Client: A leucine on one helix of my target sits where both helices of my minibinder meet it. The target is a barstar (barnase inhibitor) domain-containing protein, and I want to understand what the surface around that leucine asks of a binder.

The target sequence is: MMNVFAHPPAGLQQAPHEIRMLAAGHQVSVREVVLTGVRDKEALMLAFLSGLGLTHSFGRNWDALYDVLTDPEQRPPRFALVLCDYDVFRRRNRQLSAQLESALLDAQQNVGEQGRMLWLLAEEPDSDTRHW

The starting binder is: PPPPEIAREIRELKILLALFRQLLAAFRRFLRELGPEEGRERAWTKEMIRITERHIREAEADLAAAQAQ

Predicted starting complex, target first:
Amino acid sequence: MMNVFAHPPAGLQQAPHEIRMLAAGHQVSVREVVLTGVRDKEALMLAFLSGLGLTHSFGRNWDALYDVLTDPEQRPPRFALVLCDYDVFRRRNRQLSAQLESALLDAQQNVGEQGRMLWLLAEEPDSDTRHW
Amino acid sequence: PPPPEIAREIRELKILLALFRQLLAAFRRFLRELGPEEGRERAWTKEMIRITERHIREAEADLAAAQAQ
């Protein structure tokens, strides 16, 4: 019912419960980007550096992020990007989140045109572990 | 105990600091592994260290301010 990986990527979607188990069962590689406390573009790019495991030169701009996400030499053909604590980040950083979403959606479209799949998933904390 | 919104800020800053400190450690390790002939990567890595250190200092100041509430 809530198997997001049974369908093609379709914009920014909500991460279902147990997304990591679902991804493993559908051969989808997962990278998590922790957005907790992020309030500016430079911190956001650091969070992406950490989440994507980048160990080489990375320009800290939207084009560089797009290039890393769309490069078949760097990304697996079935790949999910999980944005942890996204709702809080979006509410606090409306312009920055809009810019991020635009870049991510453009990357998703390009990856799809290559015959590959990039899921974009917003993860809400479990209500038992939320701290608000 | 602090008000709920301050407690949340303190928790968020601690999570952010943990992420940045891990990243800083990774950059420092990467720099130690680069040779002198890898000047471009060394310069980039040193810049990332400076940037990460600045963000850590800013988050530490914010955390101290929140804890003083």

Consultant: That leucine is the target's L46, with E42 and A43 on the same helix and loops around T36 and T55 to either side. All structures and binding outcomes here are computed, not measured.

Client: Take L to E at position 16 with R to E at position 54. In the starting binder, L16 rests on the target's G37, and R54 forms a salt bridge with its E42.

Consultant: Predicted binding is greatly reduced, and the mutant has no reliable placement on the target. Probably one glutamate is costly to bury against the loop while the other repels E42, but their shares cannot be separated. The starting design remains the current lead.

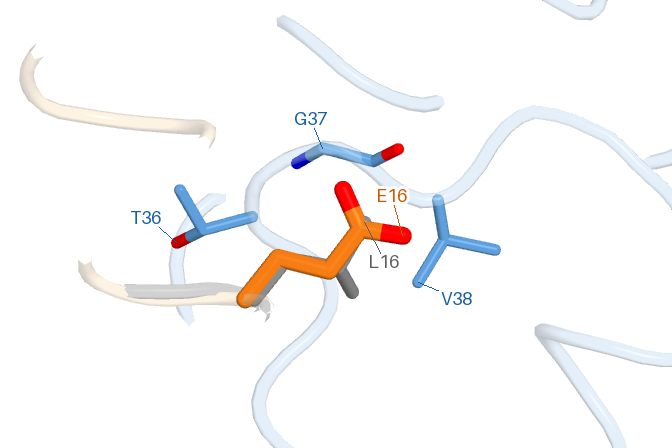
L to E at binder position 16 is laid onto the earlier pose, with the old side chain gray, the new one orange and target residues T36, G37 and V38 blue. Here and below, any dashes link polar atoms that lie close in one sampled model; some don't hold up in repeat predictions, and the text doesn't count them.

Client: What about W to L at position 44 with E to I at position 47, on the second helix? W44 lies against the target's H56, S57 and F58 and hydrogen bonds to the F58 backbone, while E47 pairs with its R60.

Consultant: This pair also sharply reduces predicted binding, leaving no trustworthy contacts to describe. Leucine cannot supply tryptophan's hydrogen bond, and isoleucine cannot form a salt bridge, so either loss or both could be responsible.

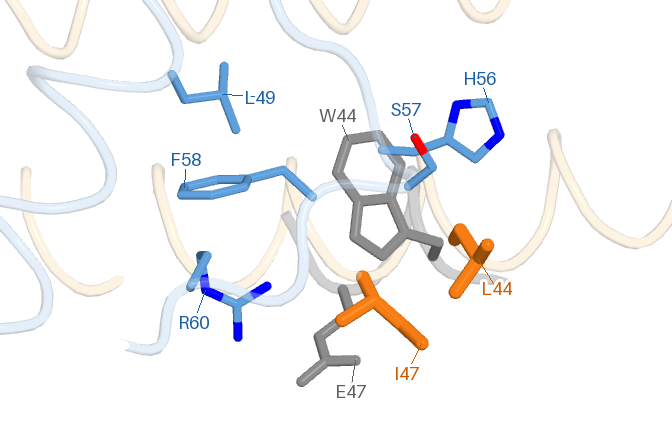
W to L at position 44 and E to I at position 47 appear with target residues H56, S57, F58 and R60.

Client: And F to A at position 20 alone? That ring reaches from the first helix to the target's L46.

Consultant: There is a large reduction in predicted binding, and the binder's placement becomes uncertain. Alanine's methyl group likely leaves a gap where the ring covers L46.

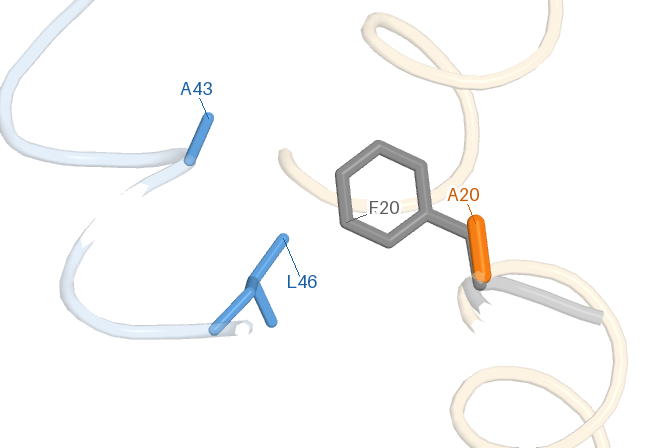
F to A at position 20 is shown beside target residues A43 and L46.

Client: Suppose the only change is L to D at position 16, the leucine against the target's G37.

Consultant: That is enough to reduce predicted binding severely, with no dependable bound arrangement. Glycine has no side chain, so leucine can lie close against the loop's backbone. Aspartate presumably pays to shed water there and gets little in return.

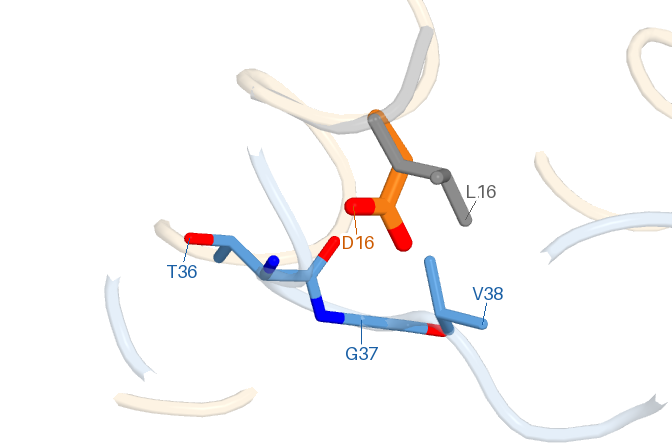
L to D at position 16 is overlaid on the earlier pose near target residues T36, G37 and V38.

Client: How about E to Q at position 12 with H to L at position 55? E12 touches the target's T36 and pairs with R92, though it is near the like-charged D85. H55 hydrogen bonds to the target's E42 and nestles against E42, A43 and L46.

Consultant: Predicted binding is much reduced, and no convincing complex emerges. Any relief from D85 seems outweighed by giving up the salt bridge, the histidine's hydrogen bond, or both.

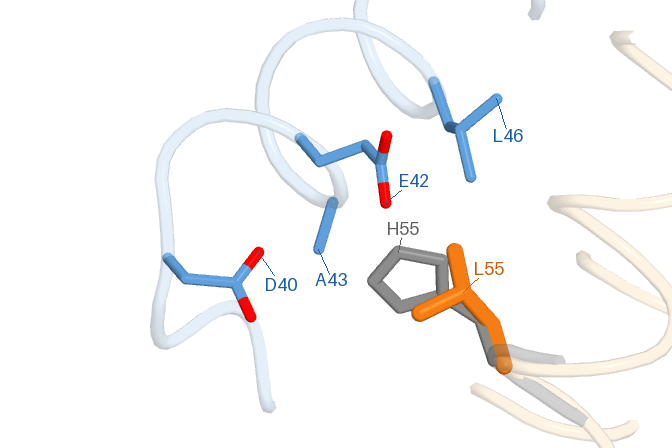
H to L at position 55 is laid onto the earlier pose among target residues D40, E42, A43 and L46.

Client: Back at the ring on the target's L46, what does F to I at position 20 do?

Consultant: It strongly reduces predicted binding, again without a settled pose. Since alanine and isoleucine both fall short, being nonpolar is apparently insufficient. The position may need phenylalanine's reach and flat face.

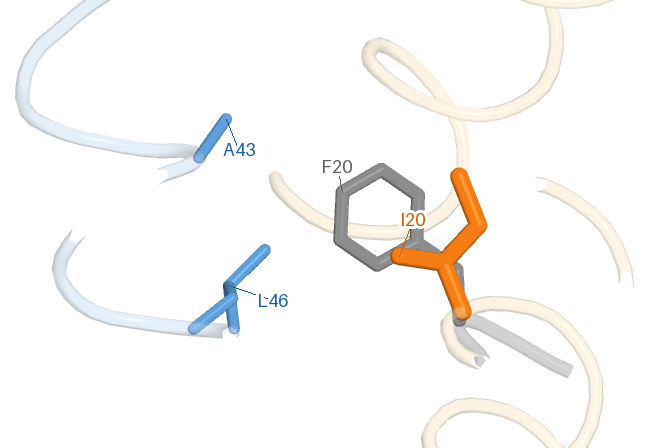
F to I at position 20 is drawn with target residues A43 and L46.

Client: Consider L to S at position 16 with E to Y at position 47. The old residues meet the target's G37 and R60, respectively.

Consultant: Predicted binding is reduced by a wide margin, and the new contacts cannot be assigned. Small, polar serine fits the pattern of poor replacements for L16, although losing the charge that pairs with R60 may also contribute.

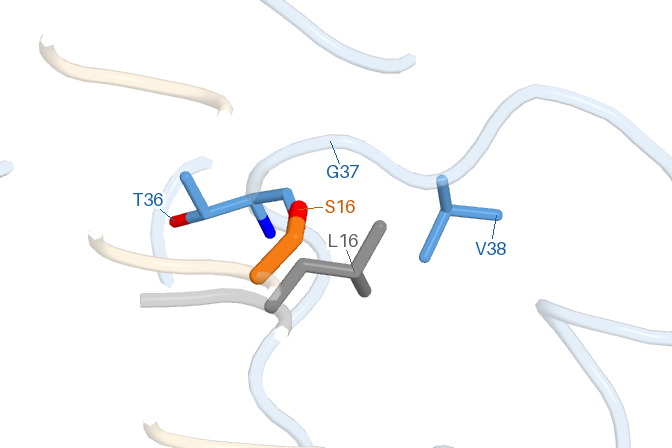
L to S at position 16 is shown by target residues T36, G37 and V38.

Client: What happens with F to H at position 30? The phenylalanine, late in the first helix, leans on the target's T55.

Consultant: Predicted binding is greatly improved, and this mutant becomes the current lead. H30 hydrogen bonds to the backbone of T55, while elsewhere the binder's L19 loses contact with the target's V34. Histidine probably suits this loop because it keeps a ring while offering a polar partner to the backbone.

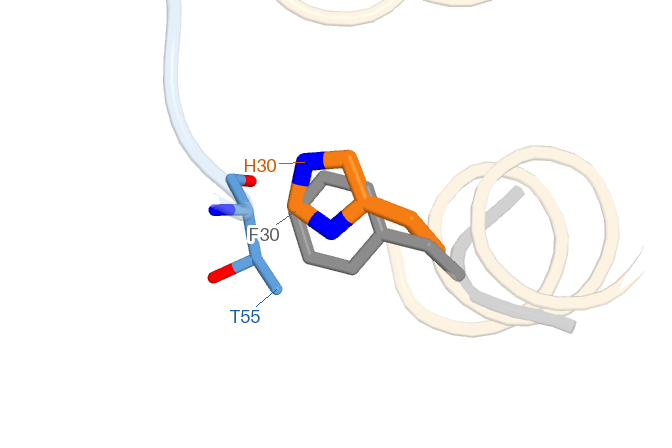
F to H at position 30 appears next to target residue T55.

Client: On that lead, take L to V at position 19 with I to V at position 51. Here L19 touches the target's A47 and S50, and I51 touches its E42.

Consultant: Together they improve predicted binding, and both are carried forward. V19 sits against the target's V34, V51 meets L46 as well as E42, and the binder's F20 gains contact with A43. Smaller side chains may let the helices settle more snugly, though neither change can take the credit alone.

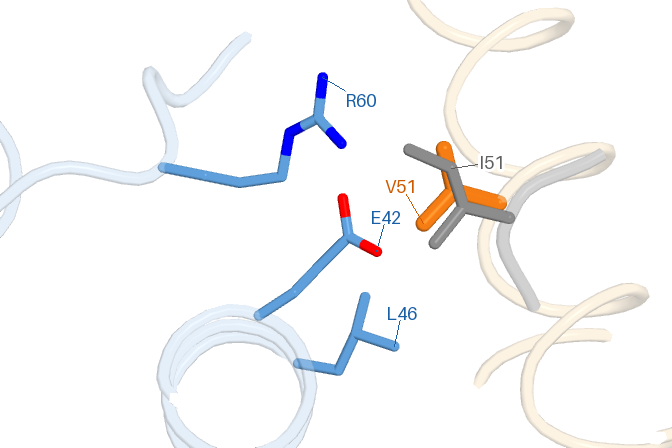
I to V at position 51 is shown with target residues E42, L46 and R60.

Client: Now R to E at position 8 with T to I at position 52? R8 lies near the target's R92, another positive charge, and T52 only grazes its L46.

Consultant: Predicted binding is improved, so the current lead takes on both. I52 rests against L46, E8 only brushes R92, and the binder's E41 loses contact with the target's H56. Plausible reasons are relief of charge repulsion and better nonpolar cover for L46, in unknown proportion.

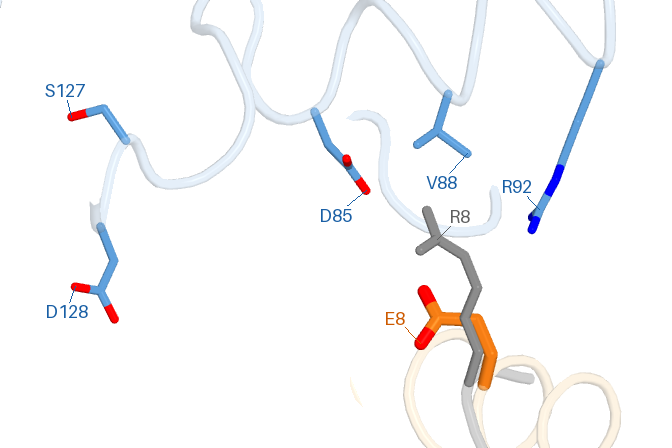
R to E at position 8 is drawn with target residues including D85, V88 and R92.

Client: What of E to Y at position 12? In the current lead, E12 touches the target's T36 and forms salt bridges with R39 and R92, still close to D85.

Consultant: The result is a large reduction in predicted binding. Y12 lies against T36, V88 and R92, and salt bridges appear from binder E9 to target R92 and from binder D62 to target R39. These apparently cannot replace a carboxylate placed between the arginines, so E12 stays.

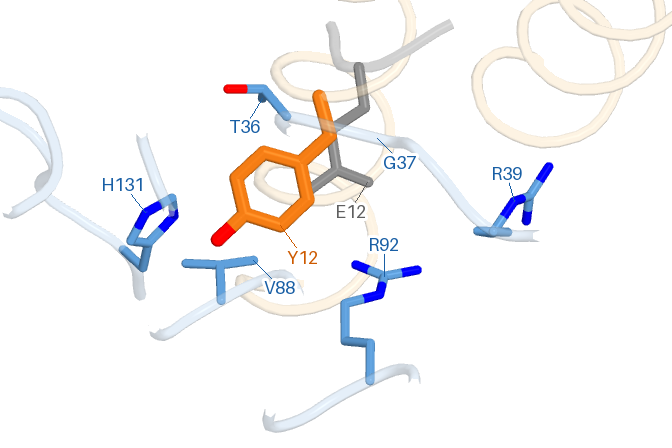
E to Y at position 12 appears among target residues T36, R39, V88 and R92.

Client: And W to L at position 44 by itself? The tryptophan now lies on the target's S57 and F58.

Consultant: Predicted binding is essentially unchanged, and the lead keeps W44. L44 makes no lasting contact with the target, so the large ring looks dispensable here. That casts suspicion on losing E47 in the earlier pair, but the surrounding binder differs, so it is only a hint.

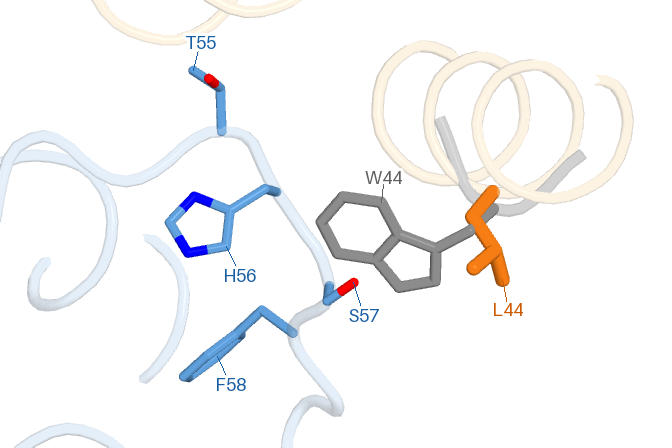
W to L at position 44 is shown beside target residues T55, H56, S57 and F58.

Client: How does F to H at position 20 fare with F to H at position 27? F20 covers the target's A43 and L46, and F27 touches its T55.

Consultant: Predicted binding is heavily reduced, with no clear docking arrangement. A polar ring probably suits the nonpolar patch at L46 poorly, in keeping with the other replacements for F20. The part played by position 27 is unresolved.

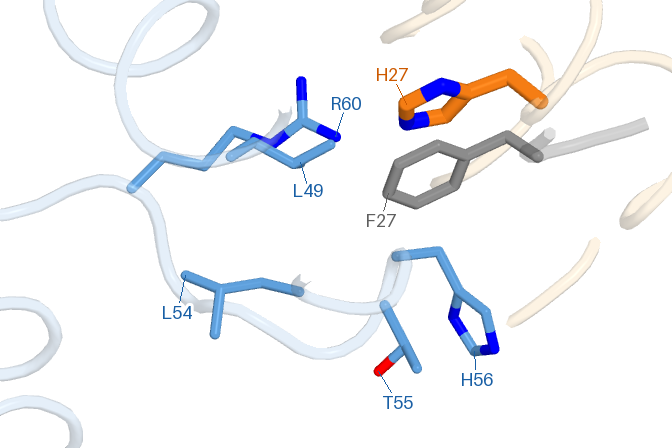
F to H at position 27 is drawn with target residues including L49, L54 and T55.

Client: What about E to Y at position 8, where the glutamate just skims the target's R92?

Consultant: That leaves predicted binding about the same, and E8 is retained. Y8 has only glancing contact with the target's V88, R92 and H131, while the binder's E12 picks up G37. Since a neutral residue does about as well, any earlier benefit at this position may come from removing arginine.

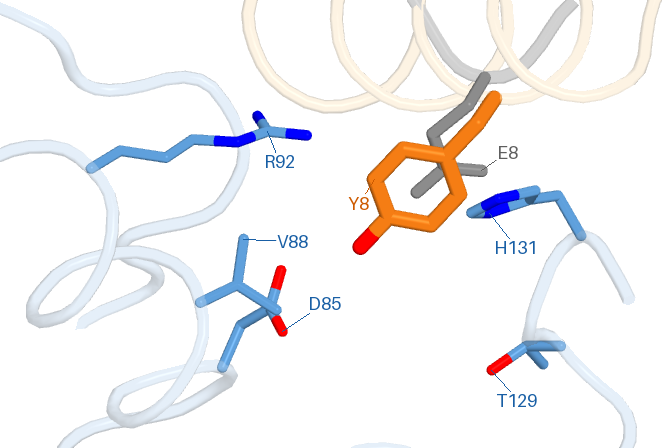
E to Y at position 8 appears near target residues V88, R92 and H131.

Client: Take F to Y at position 27 with M to F at position 48. F27 rests on the target's T55, and M48 on its R60.

Consultant: Predicted binding is reduced, so neither is kept. Y27 still touches T55, and F48 reaches S57 and F58 as well as R60. These contacts do not explain the decline, and they show that touching more of the target need not help.

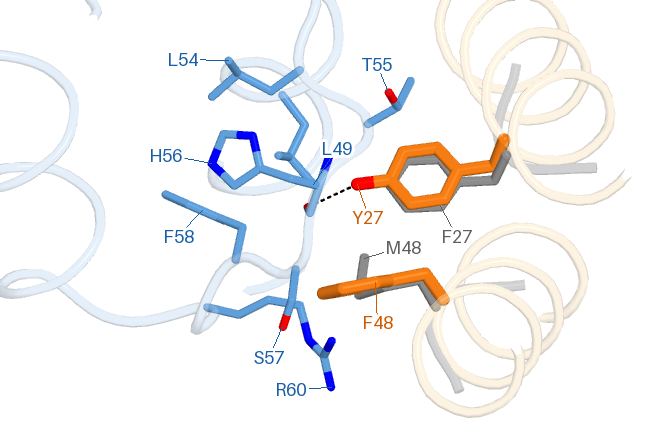
M to F at position 48 and F to Y at position 27 are shown with target residues T55, S57, F58 and R60.

Client: And F to H at position 20 with H to L at position 55? Both old residues touch the target's A43 and L46, and H55 also lies against E42 and hydrogen bonds to it.

Consultant: This mutant's predicted binding is far reduced. H20 keeps L46, and L55 keeps E42 and L46, but neither reaches A43 and the hydrogen bond is gone. The site seems to prefer a nonpolar ring at 20 and a hydrogen bonding one at 55, though no mutant isolates position 55.

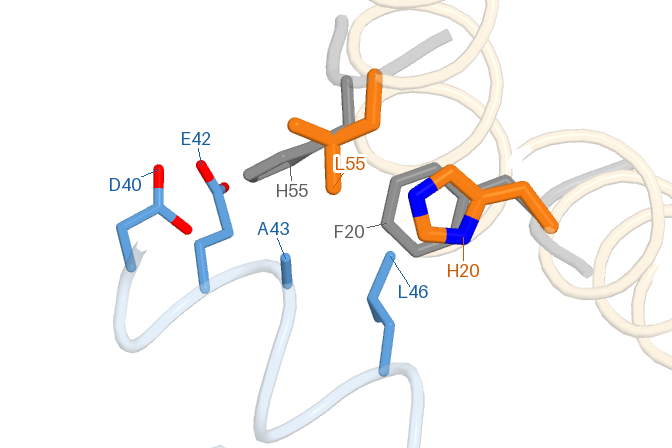
H to L at position 55 and F to H at position 20 appear with target residues D40, E42, A43 and L46.

Client: Which design ranks highest overall?

Consultant: The current lead, whose predicted binding is greatly improved over the start and whose interface is confidently modelled. It carries R to E at position 8, L to V at position 19, F to H at position 30, I to V at position 51 and T to I at position 52.

Its sequence is: PPPPEIAEEIRELKILLAVFRQLLAAFRRHLRELGPEEGRERAWTKEMIRVIERHIREAEADLAAAQAQ

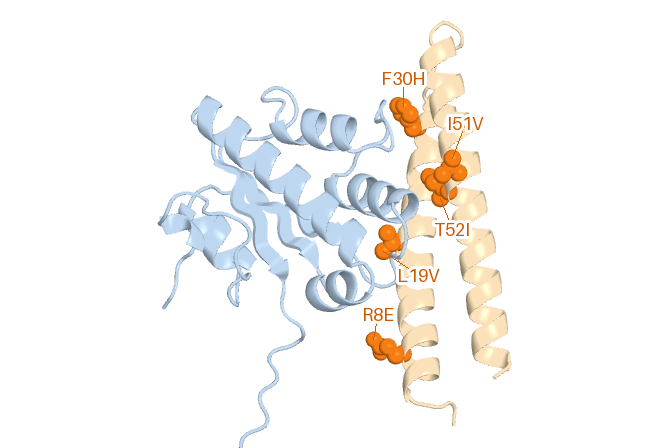
The whole final complex shows the target in pale blue and the binder in pale orange, with side chains that differ from the start as orange spheres.

Client: So what does this target want from a binder?

Consultant: The predictions favor a nonpolar center, with the binder's F20 over the target's A43 and L46, binder L23 and I52 also on L46, and binder L16 against the loop at G37. Around it they favor matched polar groups, most clearly H30 at the target's T55 backbone and E12 between its R39 and R92. The binder's R54 and H55 at target E42, and E47 at target R60, fit that picture, but their support comes from paired changes, as does that for I52 and the valines at 19 and 51.

Binder positions 8 and 44 look more tolerant, although a positive charge at 8 is probably best avoided. The predictions disfavor a smaller or polar residue at 20, an acidic or small polar one at 16, loss of the negative charge at 12, and added bulk at 27 and 48 together.